# Fitting a minibinder to dipicolinate synthase

How can one small protein suit a surface that is partly greasy and partly charged? This site on dipicolinate synthase from Gammaproteobacteria combines loops rich in hydrophobic side chains with helices bearing glutamates and lysines. A binder must cover the former without stranding the charges of the latter.

The target sequence is: MANPPTEELTILRWPEVSKRTGYKSKSHVEQLEKKGLFPPSVKIGSRAKGWVSVEITEWIQERIAESRGKMGDAA

The starting design, a 73-residue helical minibinder, is: QSAEELFVSLLRRFTAIMREFRDLGASDRIIQELGALHQEVILAFFIEGTWNYERHLRELNDFARRARREMAQ

Predicted complex (target, then binder):
């Protein structure tokens, strides 16, 4: 009977991304982004940036799978 | 397919291409260009009202083809 809702598509700001991922340094995450190792951010308006909620969730899931070794890199 | 489903499917394609390009040793420039296309798609969907799945997919596939050729040199 439970049909939990799918994650809502929204733009997350840095404090929420930091909380979910555990990264404390925005500049470190920005360096990862430049190397293709973190979901790219998007500029919103003149100076705000954010990340798409689903991409952060899936990135975290991939990191967990990679740490388990046999699930994350089977691609 | 709803617009949200198509959008998520396109985001997953970006993720897969990003992983491929990392594995191939893509330059910072190629990664930045992929990021610019990604930003275009997100702004079109959430902000600008210019979302067009077929156009975004074609642009991504065309870029990926060109980038793969460059990396094979």

The structures here are computed rather than measured, and the effect of each mutation is inferred from those predictions. Every mutant is made from, and compared with, the best design so far, called the baseline.

## Arg22Tyr

Arg22, on the binder's first helix, rests against target Leu37. Would you regret ordering Arg22Tyr?

No, predicted binding improves. The tyrosine lies against target Lys35 and Gly36 and hydrogen-bonds to the backbone of Lys34 and Gly36, although binder Met18 loses touch with Gly36. Engaging the exposed backbone where this target helix ends probably explains the gain. This mutant becomes the baseline.

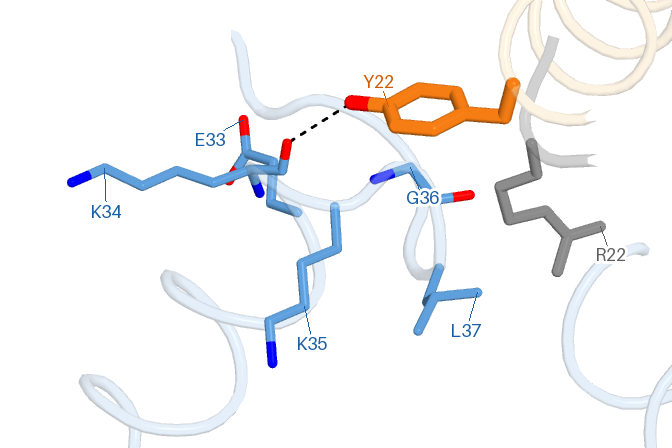
Arg22Tyr beside target residues Glu33 to Leu37, with the old side chain gray, the new one orange and the target's residues blue. These views use one predicted model apiece and draw its polar contacts as dashes; the text goes by what most predictions agree on, which may be fewer bonds.

## Glu4Met

Glu4, near the start of the first helix, leans on target Leu9. Is the Glu4Met mutant a weaker or stronger partner?

Much weaker, the prediction says. Methionine hardly reaches Leu9, and binder Tyr22 and Phe46 lose their contacts with target Lys34 and Val52, respectively. Glutamate often stabilizes the beginning of a helix, so its charge may matter more than its hydrophobic neighbor suggests.

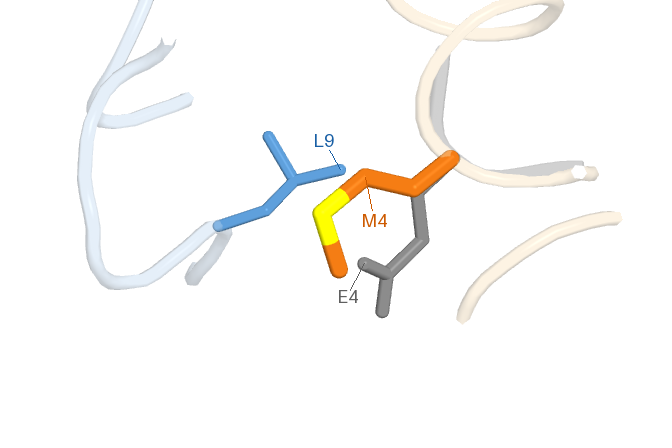
Glu4Met beside target Leu9.

## Ile42Leu

Ile42, on the binder's second helix, sits against target Val42 and Val52. Does Ile42Leu leave binding intact?

No, predicted binding falls sharply. Leucine touches both valines, but binder Tyr22 slips toward target Leu37, giving up its Lys34 hydrogen bond and its packing on Lys35 and Gly36. Moving a side-chain branch may alter how the helices sit, with effects elsewhere in the interface.

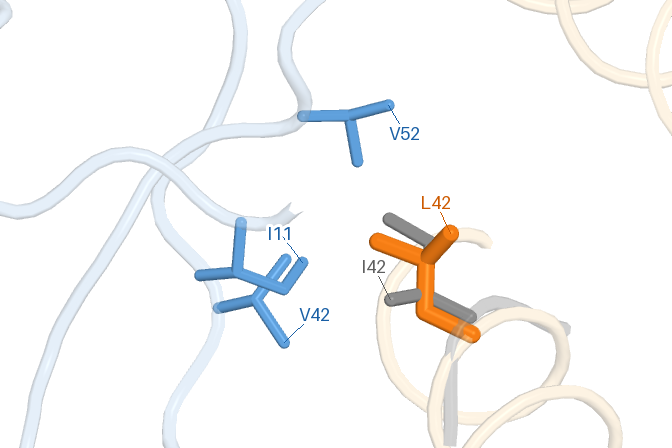
Ile42Leu with target Ile11, Val42 and Val52.

## Glu4Ala, Arg19Phe and Gln39Glu

In the binder, Glu4 touches target Leu9, Arg19 grazes target Glu62, and Gln39 meets target Val42 while hydrogen-bonding to the Lys43 backbone. Gain, loss or no change from Glu4Ala, Arg19Phe and Gln39Glu together?

A large predicted loss. Ala4 scarcely touches Leu9, Phe19 lies against Glu62, and Glu39 keeps the glutamine's contacts. Removing a positive charge and introducing a negative one near a glutamate-rich surface could hurt, but the three effects cannot be separated.

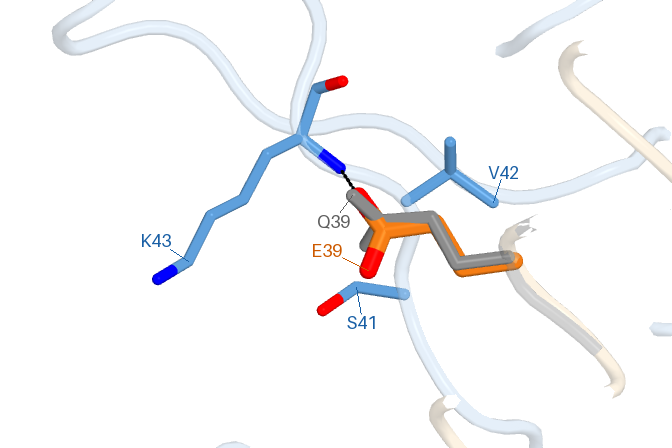
Gln39Glu with target Ser41, Val42 and Lys43.

## Leu11Phe, Leu43Met and Phe45Trp

Binder Leu11 contacts target Val52 and Glu55, while binder Leu43 covers target Val42 and binder Phe45 meets target Leu9. What do Leu11Phe, Leu43Met and Phe45Trp do to binding?

They severely impair it in the model, and the binder shifts position. Phe11 meets target Pro39, Glu55 and Glu58, Met43 only brushes target Lys43, and Trp45 stays on Leu9. Binder Val8 and Tyr22 lose contacts, while Phe7 and Met18 gain some. Together, the new side chains may be too bulky for the original fit.

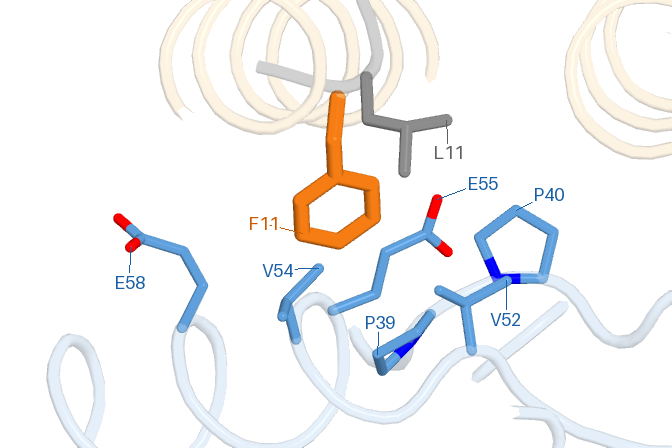
Leu11Phe with target Pro39, Pro40, Val52, Val54, Glu55 and Glu58.

## Gln39Ser

Binder Gln39 reaches both target Val42 and the backbone of target Lys43. Is Gln39Ser an order you would regret?

Not really; predicted binding is about the same. Serine still touches Val42 but loses the hydrogen bond, and binder Arg12 packs less against target Glu58. The bond to Lys43 seems dispensable, perhaps because water can take its place. The baseline keeps Gln39.

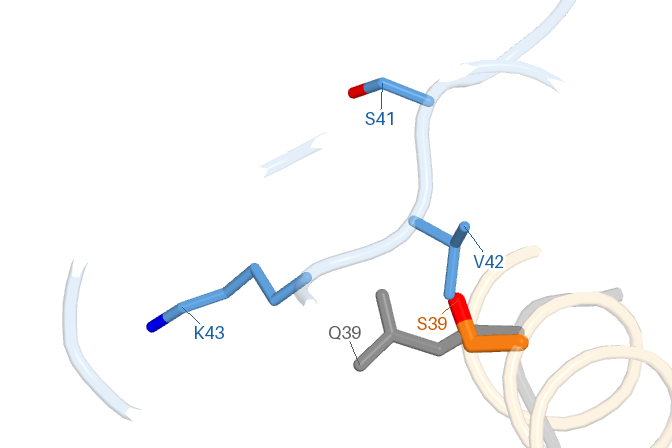
Gln39Ser with target Ser41, Val42 and Lys43.

## Met18His, Ile42Tyr and Phe46Leu

Binder Met18 touches target Pro40, binder Ile42 sits on target Val42 and Val52, and binder Phe46 spans target Leu9, Thr10, Ile11 and Val52. Do Met18His, Ile42Tyr and Phe46Leu make a weaker or stronger partner?

Far weaker, by prediction. The model finds no reliable placement for the binder, so there are no new contacts to interpret. Crowding position 42, shrinking position 46 and making position 18 polar could each disturb the hydrophobic fit.

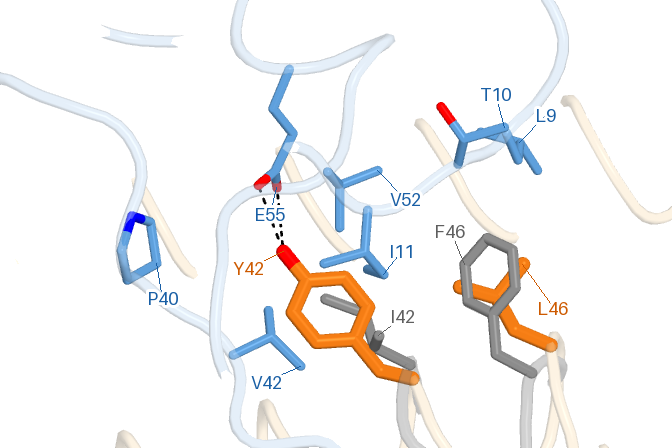
Ile42Tyr and Phe46Leu with target Leu9, Thr10, Ile11, Pro40, Val42, Val52 and Glu55.

## Phe7Pro, Arg12Leu and Phe45Tyr

Binder Phe7 skims target Leu9 and Val52, binder Arg12 forms a salt bridge with target Glu58, and binder Phe45 rests on Leu9. Does binding survive Phe7Pro, Arg12Leu and Phe45Tyr intact?

No, it is predicted to suffer badly. Pro7 and Tyr45 both touch Leu9, and Leu12 reaches Glu58 but cannot pair with its charge. Binder Leu11 and Thr15 gain contacts as Glu4 and Phe46 lose some. The missing salt bridge and a proline distorting the first helix are both plausible causes.

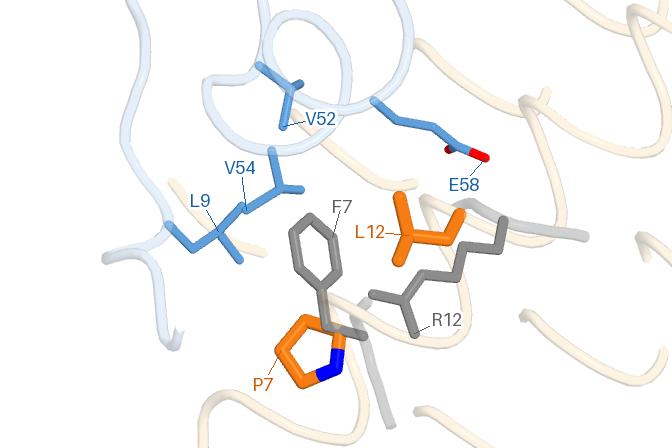
Arg12Leu and Phe7Pro with target Leu9, Val52, Val54 and Glu58.

## Arg12Tyr

Binder Arg12 lies along target Glu58 and pairs with its charge. Should we expect a gain, a loss or no change from Arg12Tyr?

A loss is predicted. Tyrosine keeps the packing but, like leucine, cannot form the salt bridge. Because this mutation comes alone, it is better evidence that the positive charge contributes.

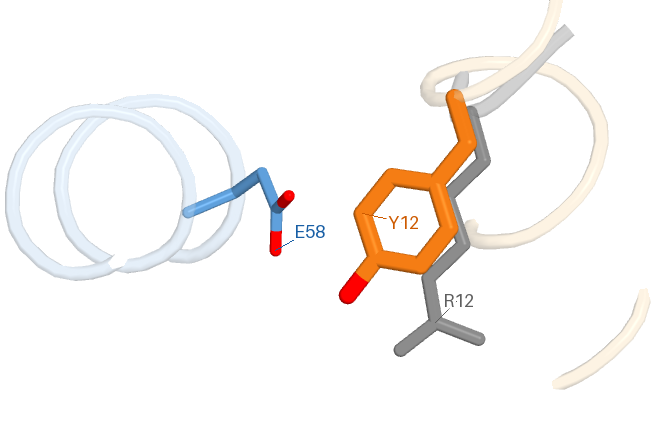
Arg12Tyr beside target Glu58.

## Tyr22Arg, Gly35Asn and Ile47Phe

Binder Tyr22 engages the target from Lys34 to Gly36, while Gly35 and Ile47, on the binder's second helix, make no lasting target contact. How do Tyr22Arg, Gly35Asn and Ile47Phe affect binding?

They improve it in the prediction. Arg22 now hydrogen-bonds to the backbone of target Lys35 and lies against Gly36 and Leu37. Asn35 bonds to the backbone of target Glu33, and Phe47 covers target Ile11 and Ile44. Binder Gln39 switches its hydrogen bond from target Lys43 to Glu33, while binder Met18 and Ile31 pick up target Gly36 and Lys35, respectively.

The broader interface probably accounts for the gain, though no single mutation can claim it. All three enter the baseline.

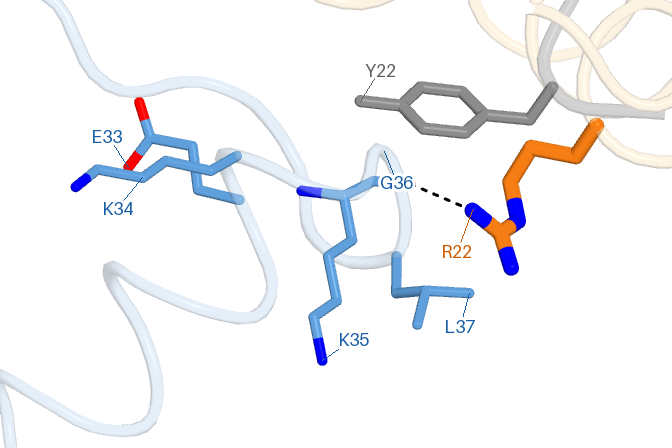
Tyr22Arg beside target residues Glu33 to Leu37.

## Val8Leu, Arg19Lys and Arg22Glu

Binder Val8 touches target Leu9, binder Arg19 barely reaches target Glu62, and binder Arg22 bonds to the backbone of target Lys35. Would ordering Val8Leu, Arg19Lys and Arg22Glu bring regret?

Probably; predicted binding is much worse. Leu8 adds a contact with target Val54 and Lys19 forms a salt bridge with Glu62, but Glu22 retains only its contact with target Leu37. Binder Asn35 and Gln39 let go of target Glu33. Unlike tyrosine or arginine, charged glutamate cannot donate a hydrogen bond to backbone oxygen, which may contribute to the loss.

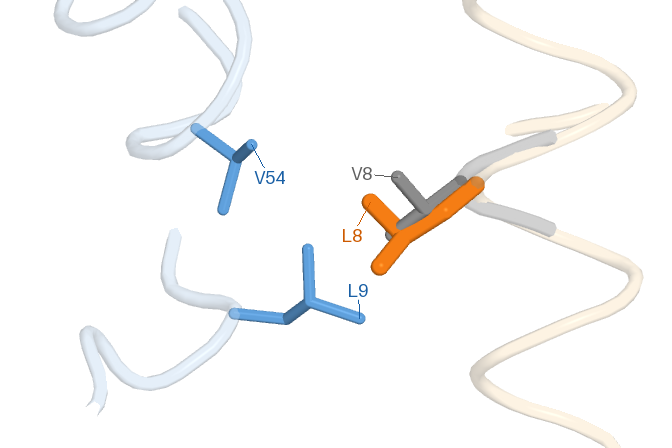
Val8Leu with target Leu9 and Val54.

## Glu4Asn, Leu11Val and Asn35Pro

Binder Glu4 and Leu11 rest on target Leu9 and Glu55, respectively, and binder Asn35 bonds to the backbone of target Glu33. Is the mutant with Glu4Asn, Leu11Val and Asn35Pro a weaker or stronger partner?

Weaker, it appears from the model. Asn4 and Val11 keep those contacts, but Pro35 merely grazes target Pro40. Binder Arg22 and Gln39 also lose their bonds to target Lys35 and Glu33. Proline cannot donate a hydrogen bond and may bend the second helix, though the other mutations could share the blame.

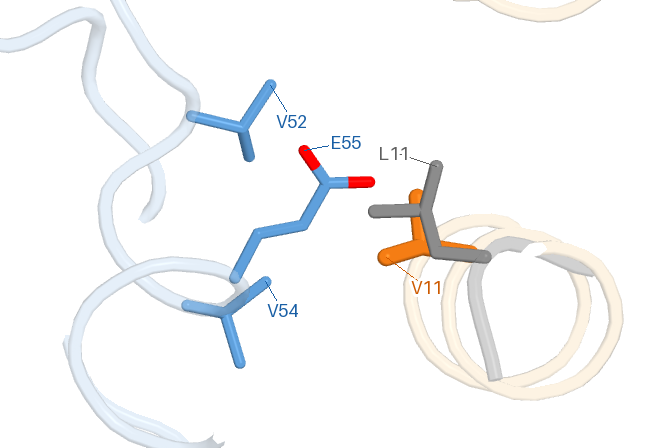
Leu11Val with target Val52, Val54 and Glu55.

## Glu4Leu

Binder Glu4 still sits against target Leu9. Does Glu4Leu preserve binding?

No, it impairs predicted binding. Leucine touches Leu9, but binder Val8 no longer does, and binder Gln39 leaves target Glu33 and Pro40 for the Lys43 backbone. As with methionine, a greasier side chain seems not to compensate for losing glutamate.

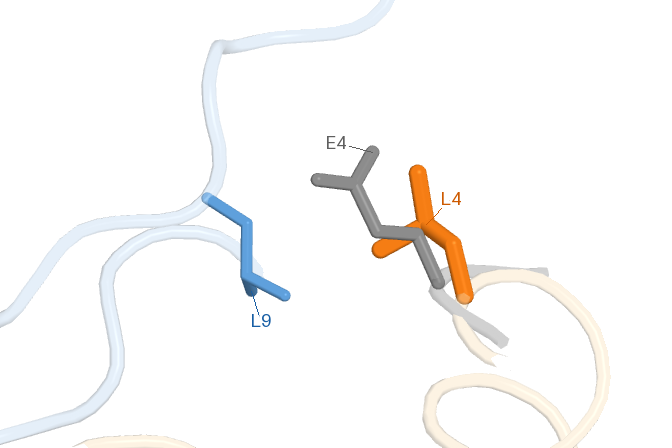
Glu4Leu beside target Leu9.

## Glu4His, Met18Ile and Gln32Ala

Binder Glu4 meets target Leu9, binder Met18 touches target Gly36, and binder Gln32 bonds to the backbone of target Lys34. Gain, loss or no change from Glu4His, Met18Ile and Gln32Ala?

The model predicts a loss. His4 keeps Leu9 and adds a hydrogen bond to the backbone of target Glu7, while Ile18 stays on Gly36. Ala32 makes no sustained contact, and binder Arg22, Ile31 and Gln39 lose links to target Lys35 or Glu33. This thinner polar network may outweigh the new bond, although the glutamate is gone too.

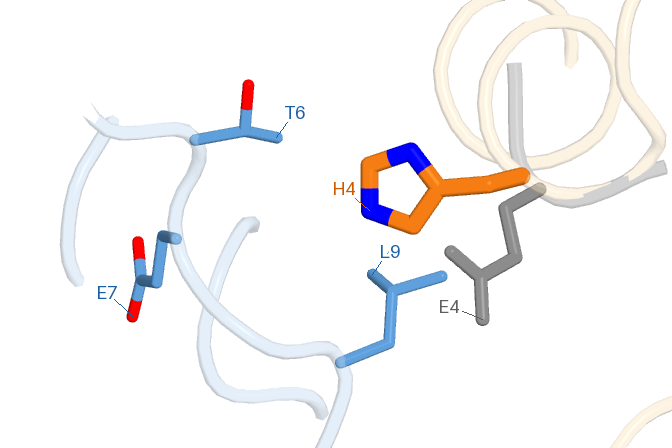
Glu4His with target Thr6, Glu7 and Leu9.

## Leu43Ser

Binder Leu43 covers target Val42. In brief, what does Leu43Ser mean for binding?

It is predicted to weaken it. Serine hardly touches Val42, and binder Phe45, Phe46 and Phe47 lose contact with target Leu9, Thr10 and Ile11, respectively. Leucine's shape probably helps seat this whole hydrophobic stretch.

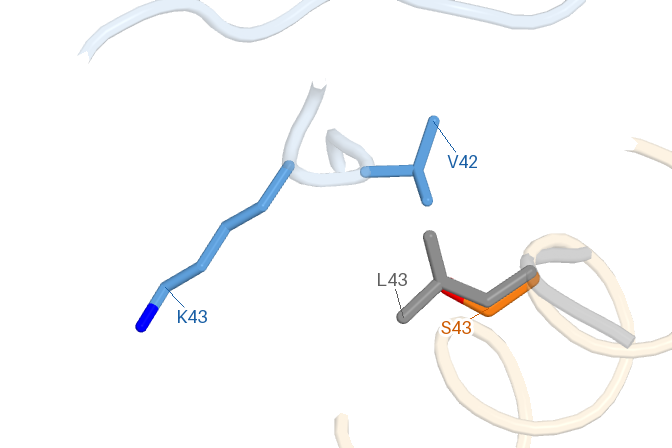
Leu43Ser with target Val42 and Lys43.

## Thr15Tyr

Thr15, on the binder's first helix, only brushes target Glu55. Would you regret ordering Thr15Tyr?

Probably, as predicted binding gets worse. Tyrosine lies against Glu55 and hydrogen-bonds to it. However, binder Arg22 moves its bond from target Lys35 to Gly36, binder Ile31 leaves Lys35, and binder Gln39 releases target Glu33. The larger ring may gain its local contact by nudging the binder out of position.

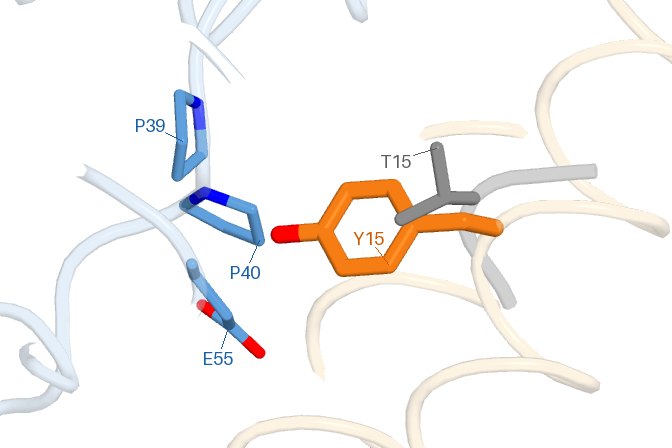
Thr15Tyr with target Pro39, Pro40 and Glu55.

## What this target wants

The best design is the Tyr22Arg, Gly35Asn and Ile47Phe mutant. With arginine restored, it differs from the start only by Gly35Asn and Ile47Phe. It is predicted to bind better than the start, with a confidently modelled interface.

Its sequence is: QSAEELFVSLLRRFTAIMREFRDLGASDRIIQELNALHQEVILAFFFEGTWNYERHLRELNDFARRARREMAQ

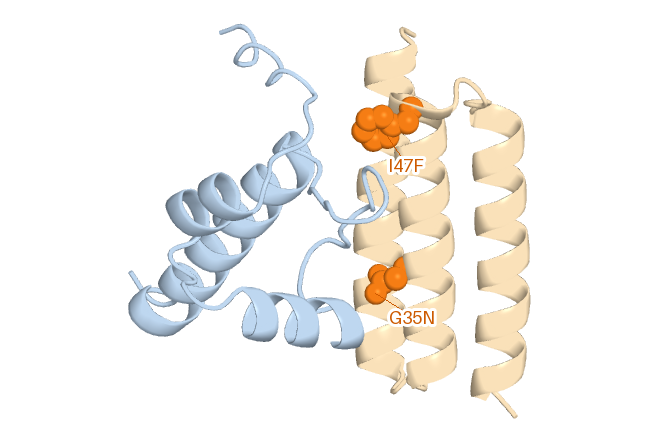
The whole final complex, with the target pale blue, the binder pale orange and the side chains that differ from the start shown as orange spheres.

The predictions favor closely fitted hydrophobic side chains on the binder's second helix. Ile42 and Leu43 cover target Val42, with Ile42 also reaching Val52, while Phe45, Phe46 and Phe47 spread over target Leu9, Ile11 and Ile44. Shape counts here, since even leucine at position 42 fares much worse.

Along the target's Glu33 to Gly36 stretch, the predictions favor hydrogen-bond donors, supplied by binder Arg22, Gln32, Asn35 and Gln39. On the target's acidic helix, Glu58 pairs with binder Arg12, and Glu55 bonds to binder His38. Glutamate remains the preferred residue at binder position 4, for reasons its contacts do not explain.

The predictions argue against removing the charge at binder positions 4 or 12, putting a small polar residue at 43, or placing a large ring at 15. Helical prolines and an acid at 22 also look unfavorable, though they appear only in combinations. Above all, they favor new contacts that leave the rest of the interface seated.